Client: The target is a nucleotidyltransferase domain-containing protein from Mucilaginibacter: MDAIVADNLEEIKLLMQKHGVVKASLFGSAAKDTMTAESDVDFLVNFDSGLSIAEYGDNYFELIYALENLLQREVEIIAEKTLSNPYLIESINNSKVSLL

My starting antibody Fv is: VH: EVQLLESGGGLVRPGGSLRLSCAASEFTPGPGEYVWVRQAPGKGLEWVSAIILGSILKYYADSVKSRFTISRDNSKNTLYLQMNSLRAEDTAVYYCARSRARGQGRIPLWGRGTLVTVSS VL: QSVLTQPPSVSAAPGQKVAVSCSGSSSNIGKGRVSWYQQLPGTAPKLLIYDKNKPPSGIPDRFSGSKSGTSATLGITGLQTGDEADYYCGTFDRSLRGNVFGGGTRLTVL

Predicted complex (target, then binder):
């Protein structure tokens, strides 16, 4: 796990919980410790199933803005229930690190 | 490398409907946000619609809200724009694009565009 | 009407430099990052400059971008006749939850 995530781990968890995330994992280059200056920080998340579509949208955008401000880097958020590409699923499962 | 190719443009009368298609060599769920952007003849770029988080979130420009519907079919790697109640001001080249629509606004990949003409 | 404001045209001689301005608001440029697109005649737009003021691979380093407050600037040095195009700024507007663009700037190399 890259230091950018490790050094901010508790604040990342608090931001995720504030925005209705009930489960989160780090994946991609940050999880593999292979980040470059151009790399995104990639998170796989599950939002609370009780959110309305409007709340889901608000929480998704506000979480991205907060994490990008905290990490000073582009952040990717993938909702786990939207995964359908078997190669992407395999890649994520091979690298993911549980955060929440 | 992902490629995008639009189709379904043509001539339609005001009040009519068209469905645009955008074939992609692959879709990526979640991080691969897809947008429609249009350009009226001799005019600038105008964002039309976005589909985010697979299909959980869909957003529209005020100018097309309630008349246009964005959707995707992952089994066919195809993005759609259903356009109803078309008006003369909807005349434009329509681009599908892969973007990061949140606070970055970056659109690194564009299709070639398809022309829609709304005329009596 | 475009959400972001650009001058309609700019011009300069080959070898010189030019700047293209882009003005927005606190809900877009003020909080987001600005991308620049080049559109050659008869073609689709192409991402020229993105976040962190870095060009994508294959874009000459004579293209640069900067941002201050609610305004952004595309800089082009060593102008070439092949740089004649329309240039658009674009960003995400947090209030609209969508991309917004400038009206475009036609660059002429004389």
């Amino acid at each position: 796990m890259d230091a950018i995530v490790a050094d901010n781990l508790e604040e990342i968890k608090l931001l995720m919980q504030k925005h209705g995330v009930v489960k989160a994992s780090l994946f991609g280059s940050a999880a593999k410790d292979t980040m470059t200056a151009e790399s995104d920080v990639d998170f796989l998340v599950n939002f609370d199933s009780g959110l309305s579509i409007a709340e889901y949208g608000d929480n998704y955008f506000e979480l991205i803005y907060a994490l990008e401000n905290l990490l000073q880097r582009e952040v990717e958020i993938i909702a786990e229930k939207t995964l359908s590409n078997p190669y992407l699923i395999e890649s994520i499962n091979n690298s993911k690190v549980s955060l929440l | 490398e992902v490629q995008l190719l639009e189709s379904g443009g043509g001539l339609v009368r005001p009040g009519g409907s068209l469905r645009l298609s955008c074939a992609a060599s692959e879709f990526t769920p979640g991080p691969g946000e897809y947008v429609w952007v249009r350009q009226a003849p001799g005019k600038g770029l105008e964002w039309v619609s976005a589909i985010i988080l697979g299909s959980i979130l869909k957003y529209y420009a005020d100018s097309v809200k309630s008349r246009f519907t964005i959707s995707r079919d992952n089994s066919k790697n195809t993005l759609y724009l259903q356009m109803n109640s078309l008006r003369a001001e909807d005349t434009a080249v329509y681009y599908c694009a892969r973007s990061r629509a949140r606070g970055q606004g970056r659109i690194p990949l564009w299709g070639r565009g398809t022309l829609v003409t709304v005329s009596s | 009407q475009s959400v972001l404001t650009q001058p309609p045209s700019v011009s300069a001689a080959p070898g010189q430099k030019v700047a293209v301005s882009c003005s927005g608001s606190s809900s877009n440029i003020g909080k987001g990052r600005v991308s620049w697109y080049q559109q050659l005649p008869g073609t689709a737009p192409k991402l020229l400059i993105y976040d962190k003021n870095k060009p994508p691979s294959g874009i000459p380093d004579r293209f640069s971008g900067s941002k201050s407050g609610t305004s952004a600037t595309l800089g082009i040095t060593g102008l070439q006749t092949g740089d004649e195009a329309d240039y658009y700024c674009g960003t995400f507007d947090r209030s609209l939850r969508g991309n917004v663009f400038g009206g475009g700037t036609r660059l002429t190399v004389l």

Consultant: All the structures and binding outcomes I describe are computed, not measured.

Client: Should I order H:P31D with H:L57I, numbering each chain sequentially? Does it bind better or worse than the parent sequence?

Consultant: Far worse, by prediction. H:P31, in heavy-chain CDR1, rests on the target's strand residues E76 and I78, while aspartate finds no stable partner. In CDR2, isoleucine keeps H:L57's contact with target G57 but loses Y60. Either loss could matter.

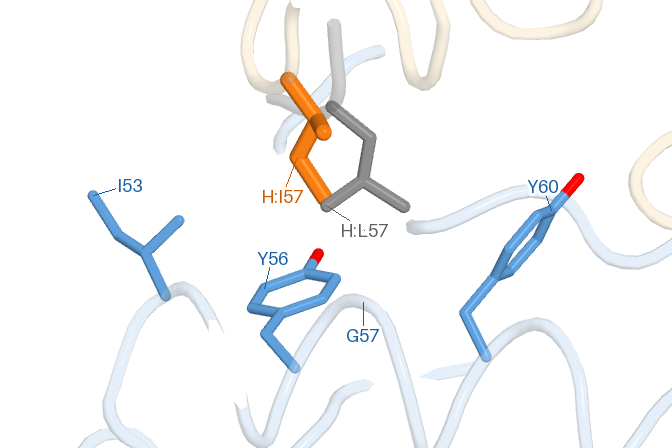
H:L57I near Y56, G57 and Y60, with the old side chain gray, the new one orange and target residues blue. These views use one predicted model apiece and draw its polar contacts as dashes; the text counts only contacts that most of the models share.

Client: How does L:F92V with L:R94M look for binding?

Consultant: Poor; predicted binding deteriorates. In light-chain CDR3, valine loses L:F92's contact with F61 on the target's helix, probably for lack of reach. Methionine settles against F61, but L:R94's contact with Y65 is gone.

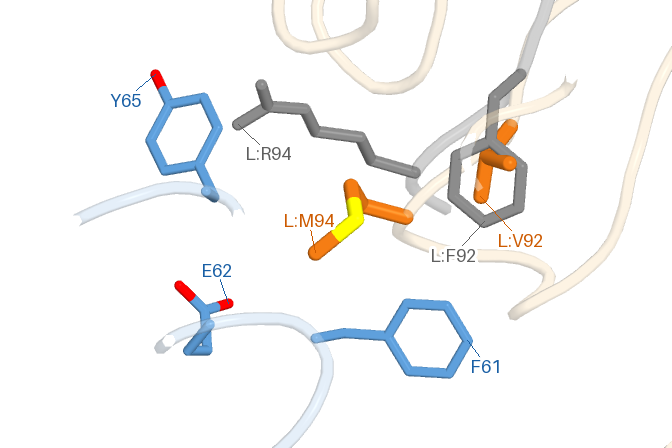
L:R94M and L:F92V near F61, E62 and Y65.

Client: How do H:G103W and L:F92W affect the thermodynamic favourability of binding?

Consultant: It goes down in the prediction. H:W103, in CDR3, has no steady contact, just like the glycine. L:W92 still meets F61, but H:R102 loses that ring and H:L57 loses Y60, so the added bulk may disturb the surrounding fit.

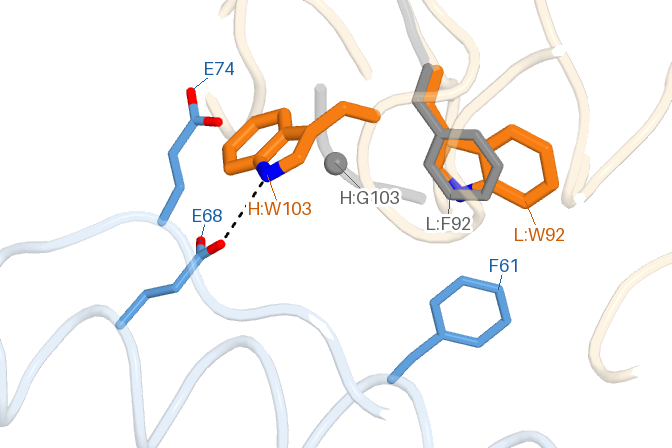
H:G103W and L:F92W near F61, E68 and E74, with the old binder overlaid on the new pose.

Client: Weaker or stronger with H:P31L and L:R97I?

Consultant: Predicted weaker. Leucine only grazes E76, where proline sat against both E76 and I78. L:R97 pairs with the target's D58 and lies against F61; uncharged isoleucine does neither.

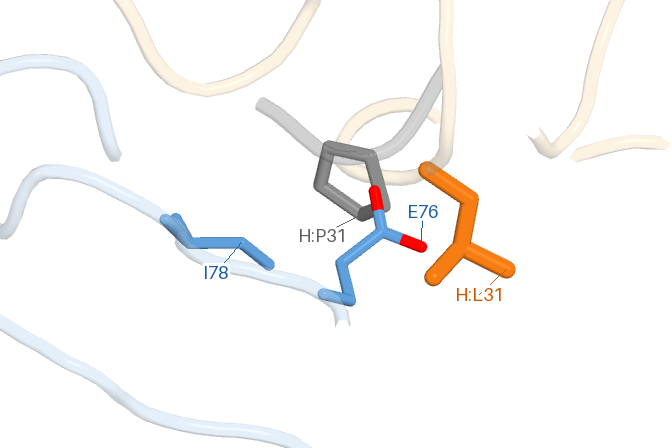
H:P31L beside E76 and I78.

Client: Is the H:I56Y, H:L57Y mutant a stronger binder?

Consultant: No, it is predicted to be far weaker. The original pair covers the target's Y56, G57, Y60, K81 and T82. Two tyrosines might crowd that surface, but the mutant has no reliable pose, so this is a guess.

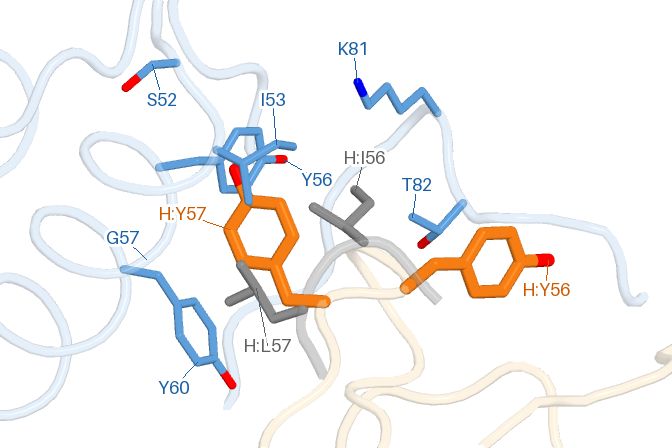
H:I56Y and H:L57Y overlaid on the earlier pose, near Y56, G57, Y60, K81 and T82.

Client: How would H:P31D with H:I52Y change engagement with the target?

Consultant: It strengthens predicted engagement, and this becomes the parent sequence. H:D31 touches L83 in place of E76 and I78. H:Y52 keeps F61 while giving up Y60, and L:R97 gains a hydrogen bond to G57's backbone. An aromatic partner may suit F61, though neither edit is isolated. H:P31D also appears in the first mutant, so its company seems to matter.

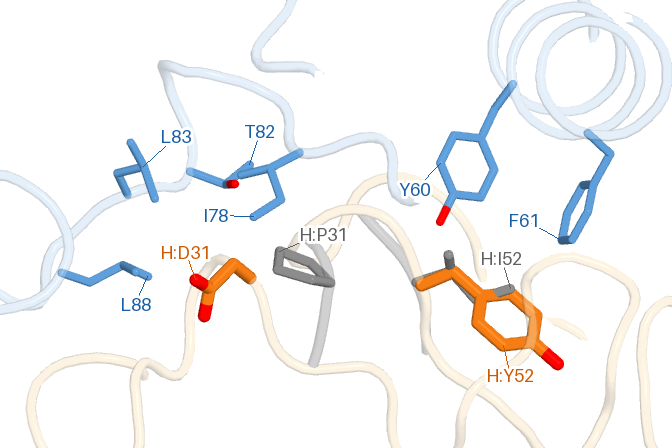
H:P31D and H:I52Y near Y60, F61, I78 and L83, with the old binder overlaid on the new pose.

Client: Would H:T28P with H:Y59K bind better or worse?

Consultant: Much worse, as modelled. Position H:28 only brushes N85 either way. Lysine loses H:Y59's contact with F61, and nearby H:L57 comes off Y56 and Y60. Replacing a ring with a charge at this hydrophobic patch is the likelier cause.

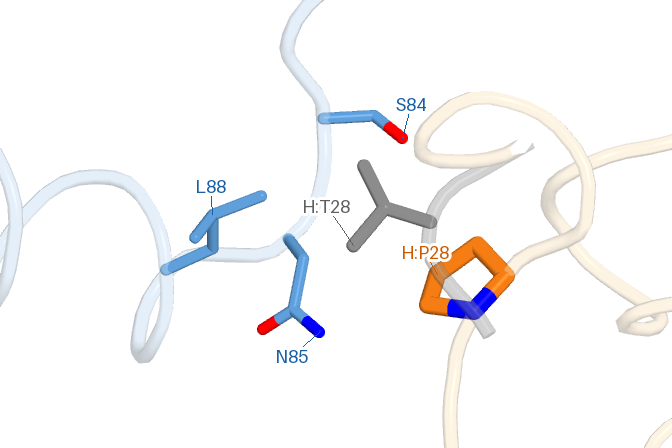
H:T28P near S84, N85 and L88.

Client: How does H:Y52F with H:R106Q look?

Consultant: Poor; computed binding drops. Phenylalanine meets F61 as tyrosine does, but neutral glutamine cannot keep H:R106's salt bridge with the target's loop residue E74. That suggests the charge matters, though the missing hydroxyl could too.

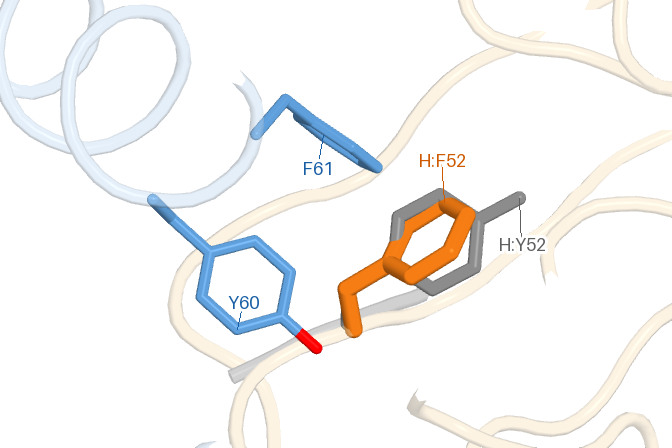
H:Y52F beside Y60 and F61.

Client: What do H:D31Q and H:R102H do to the favourability of binding?

Consultant: It is essentially unaffected in the prediction, so the parent sequence stays. Glutamine leaves L83 and skims E76. Histidine lies against I64 and E68, giving up H:R102's salt bridges with D40, E74 and E76. Those bridges may be worth less than they look.

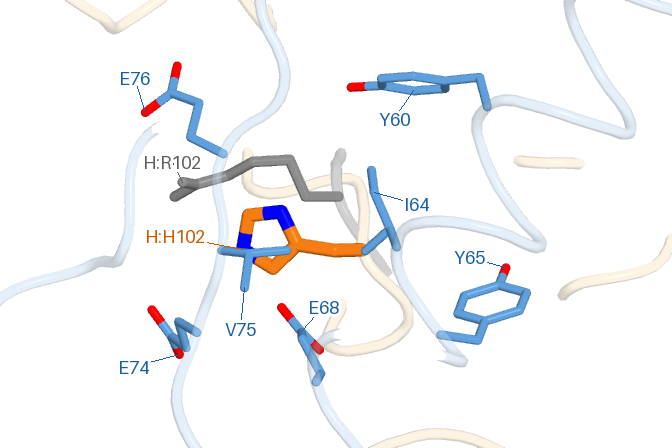
H:R102H near I64, E68, E74 and E76.

Client: Weaker or stronger with H:L53F and L:R94L?

Consultant: Predicted much weaker. Phenylalanine adds F47 and Y56 to H:L53's contacts with Y60 and A79, and L:L94 adds F61 while keeping Y65. Elsewhere, H:I56 loses target Y56, H:R102 loses I64, and L:R97 loses its hydrogen bond to G57. The contacts don't readily explain so large a drop.

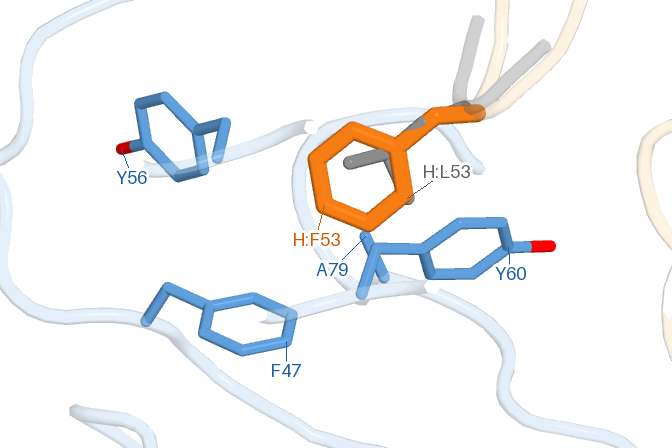
H:L53F among F47, Y56, Y60 and A79.

Client: Is the H:R102A, L:R33Y mutant a stronger binder?

Consultant: No, it is expected to bind about as well, and isn't kept. Alanine trades the arginine's salt bridges for contact with Y60, while tyrosine in light-chain CDR1 loses L:R33's bridge to E74. Again H:102 seems not to need a charge, perhaps because hydrophobic contact compensates.

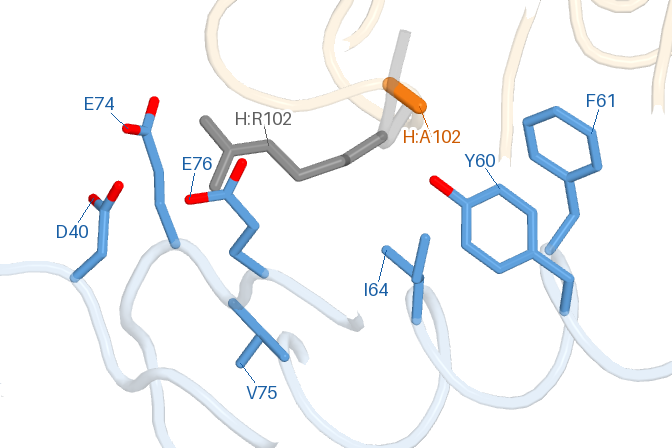
H:R102A near D40, Y60, E74 and E76.

Client: How would H:I56G with H:Q104R change engagement?

Consultant: It strengthens modelled engagement, giving a new parent sequence. H:Q104 hydrogen-bonds to E68; arginine forms salt bridges with E68 and E76, bonds to V75's backbone and still touches E74, a natural match for this acidic patch.

Glycine gives up contact with target Y56, and the pose shifts. H:L53 leaves Y60 and A79 and H:R106 loses E74, but the backbone of H:G54 now hydrogen-bonds to A79 and T82, and that of H:S55 to Y56. Removing a side chain may let the loop settle closer, though either edit could drive the gain.

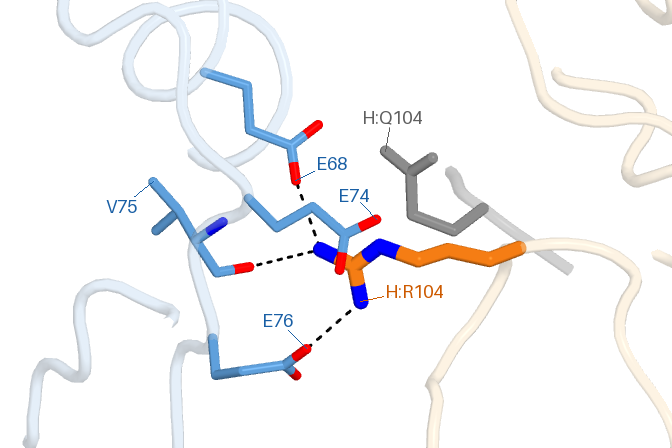
H:Q104R beside E68, E74, V75 and E76.

Client: Is H:S55A with H:R102V one to order?

Consultant: It is predicted to bind better, so both edits carry forward. Alanine preserves serine's backbone bond to Y56 and contact with Y60. Valine exchanges a salt bridge with E76 for a backbone hydrogen bond to it, and nestles against Y60 and F61, which plausibly suit a compact hydrophobic group. H:G103's backbone also bonds to Y65, H:R106 regains E74, and L:R33 pairs with E68.

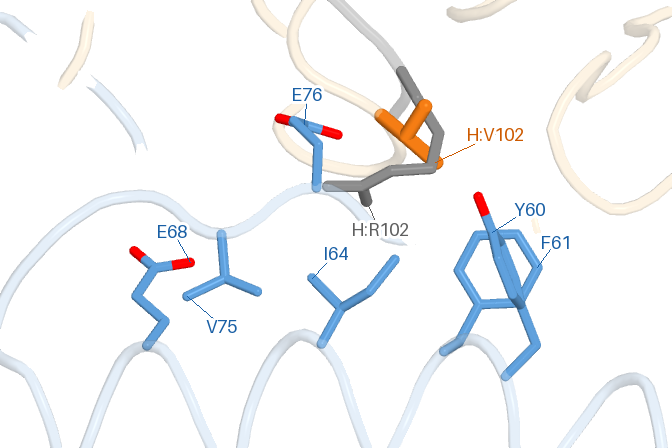
H:R102V near Y60, F61, I64 and E76.

Client: How does H:L53S with H:G103V look?

Consultant: Poor; predicted binding falls. Position H:53 hardly reaches T82 either way. H:V103 touches F61 and Y65 but loses glycine's backbone bond, while H:V102 loses Y60 and its bond to E76. Together with the tryptophan mutant, this suggests H:103 is best without a side chain.

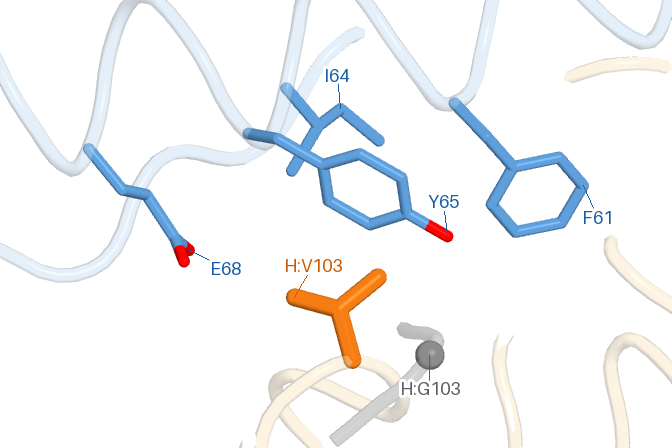
H:G103V near F61, I64, Y65 and E68.

Client: And the favourability of binding with H:G30S and H:E33D?

Consultant: It goes down, by prediction. H:30 still just grazes L88, and neither acid at H:33 holds a steady contact. Despite new salt bridges from H:R100 and H:R104, H:D31 loses its current contact with I78, and the backbone bonds of H:V102 and H:G103 disappear. The effect is probably indirect, through loop shape.

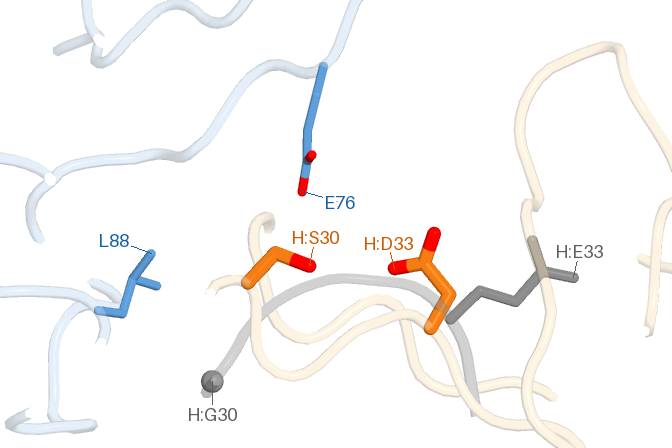
H:G30S and H:E33D near E76 and L88, with the old binder overlaid on the new pose.

Client: Which design is best overall?

Consultant: The one carrying H:P31D, H:I52Y, H:S55A, H:I56G, H:R102V and H:Q104R. It is predicted to bind far better than the start, with a confidently modelled interface: VH: EVQLLESGGGLVRPGGSLRLSCAASEFTPGDGEYVWVRQAPGKGLEWVSAIYLGAGLKYYADSVKSRFTISRDNSKNTLYLQMNSLRAEDTAVYYCARSRAVGRGRIPLWGRGTLVTVSS VL: QSVLTQPPSVSAAPGQKVAVSCSGSSSNIGKGRVSWYQQLPGTAPKLLIYDKNKPPSGIPDRFSGSKSGTSATLGITGLQTGDEADYYCGTFDRSLRGNVFGGGTRLTVL

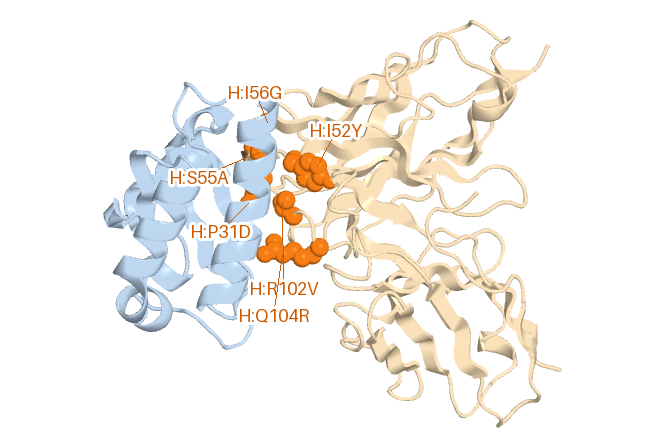
The final complex, with the target pale blue, the binder pale orange and side chains that differ from the start as orange spheres.

Client: What does this target want from a binder?

Consultant: The predictions favor covering its Y56, Y60 and F61 patch with aromatics at H:52, H:59 and L:92, leucine at H:57 and valine at H:102. They favor small residues at H:54 through H:56 and glycine at H:103, where the loops make backbone hydrogen bonds. Arginines suit the acidic surroundings: H:104, H:106 and L:33 face the E68, E74 and E76 cluster, and L:97 faces D58, while L:R94 lies against Y65.

They disfavor added bulk at H:53, H:56, H:57 or H:103, and stripping away F61's partners or the charges at H:106 and L:97. Since every edit comes paired with another, these single-position preferences remain inferences.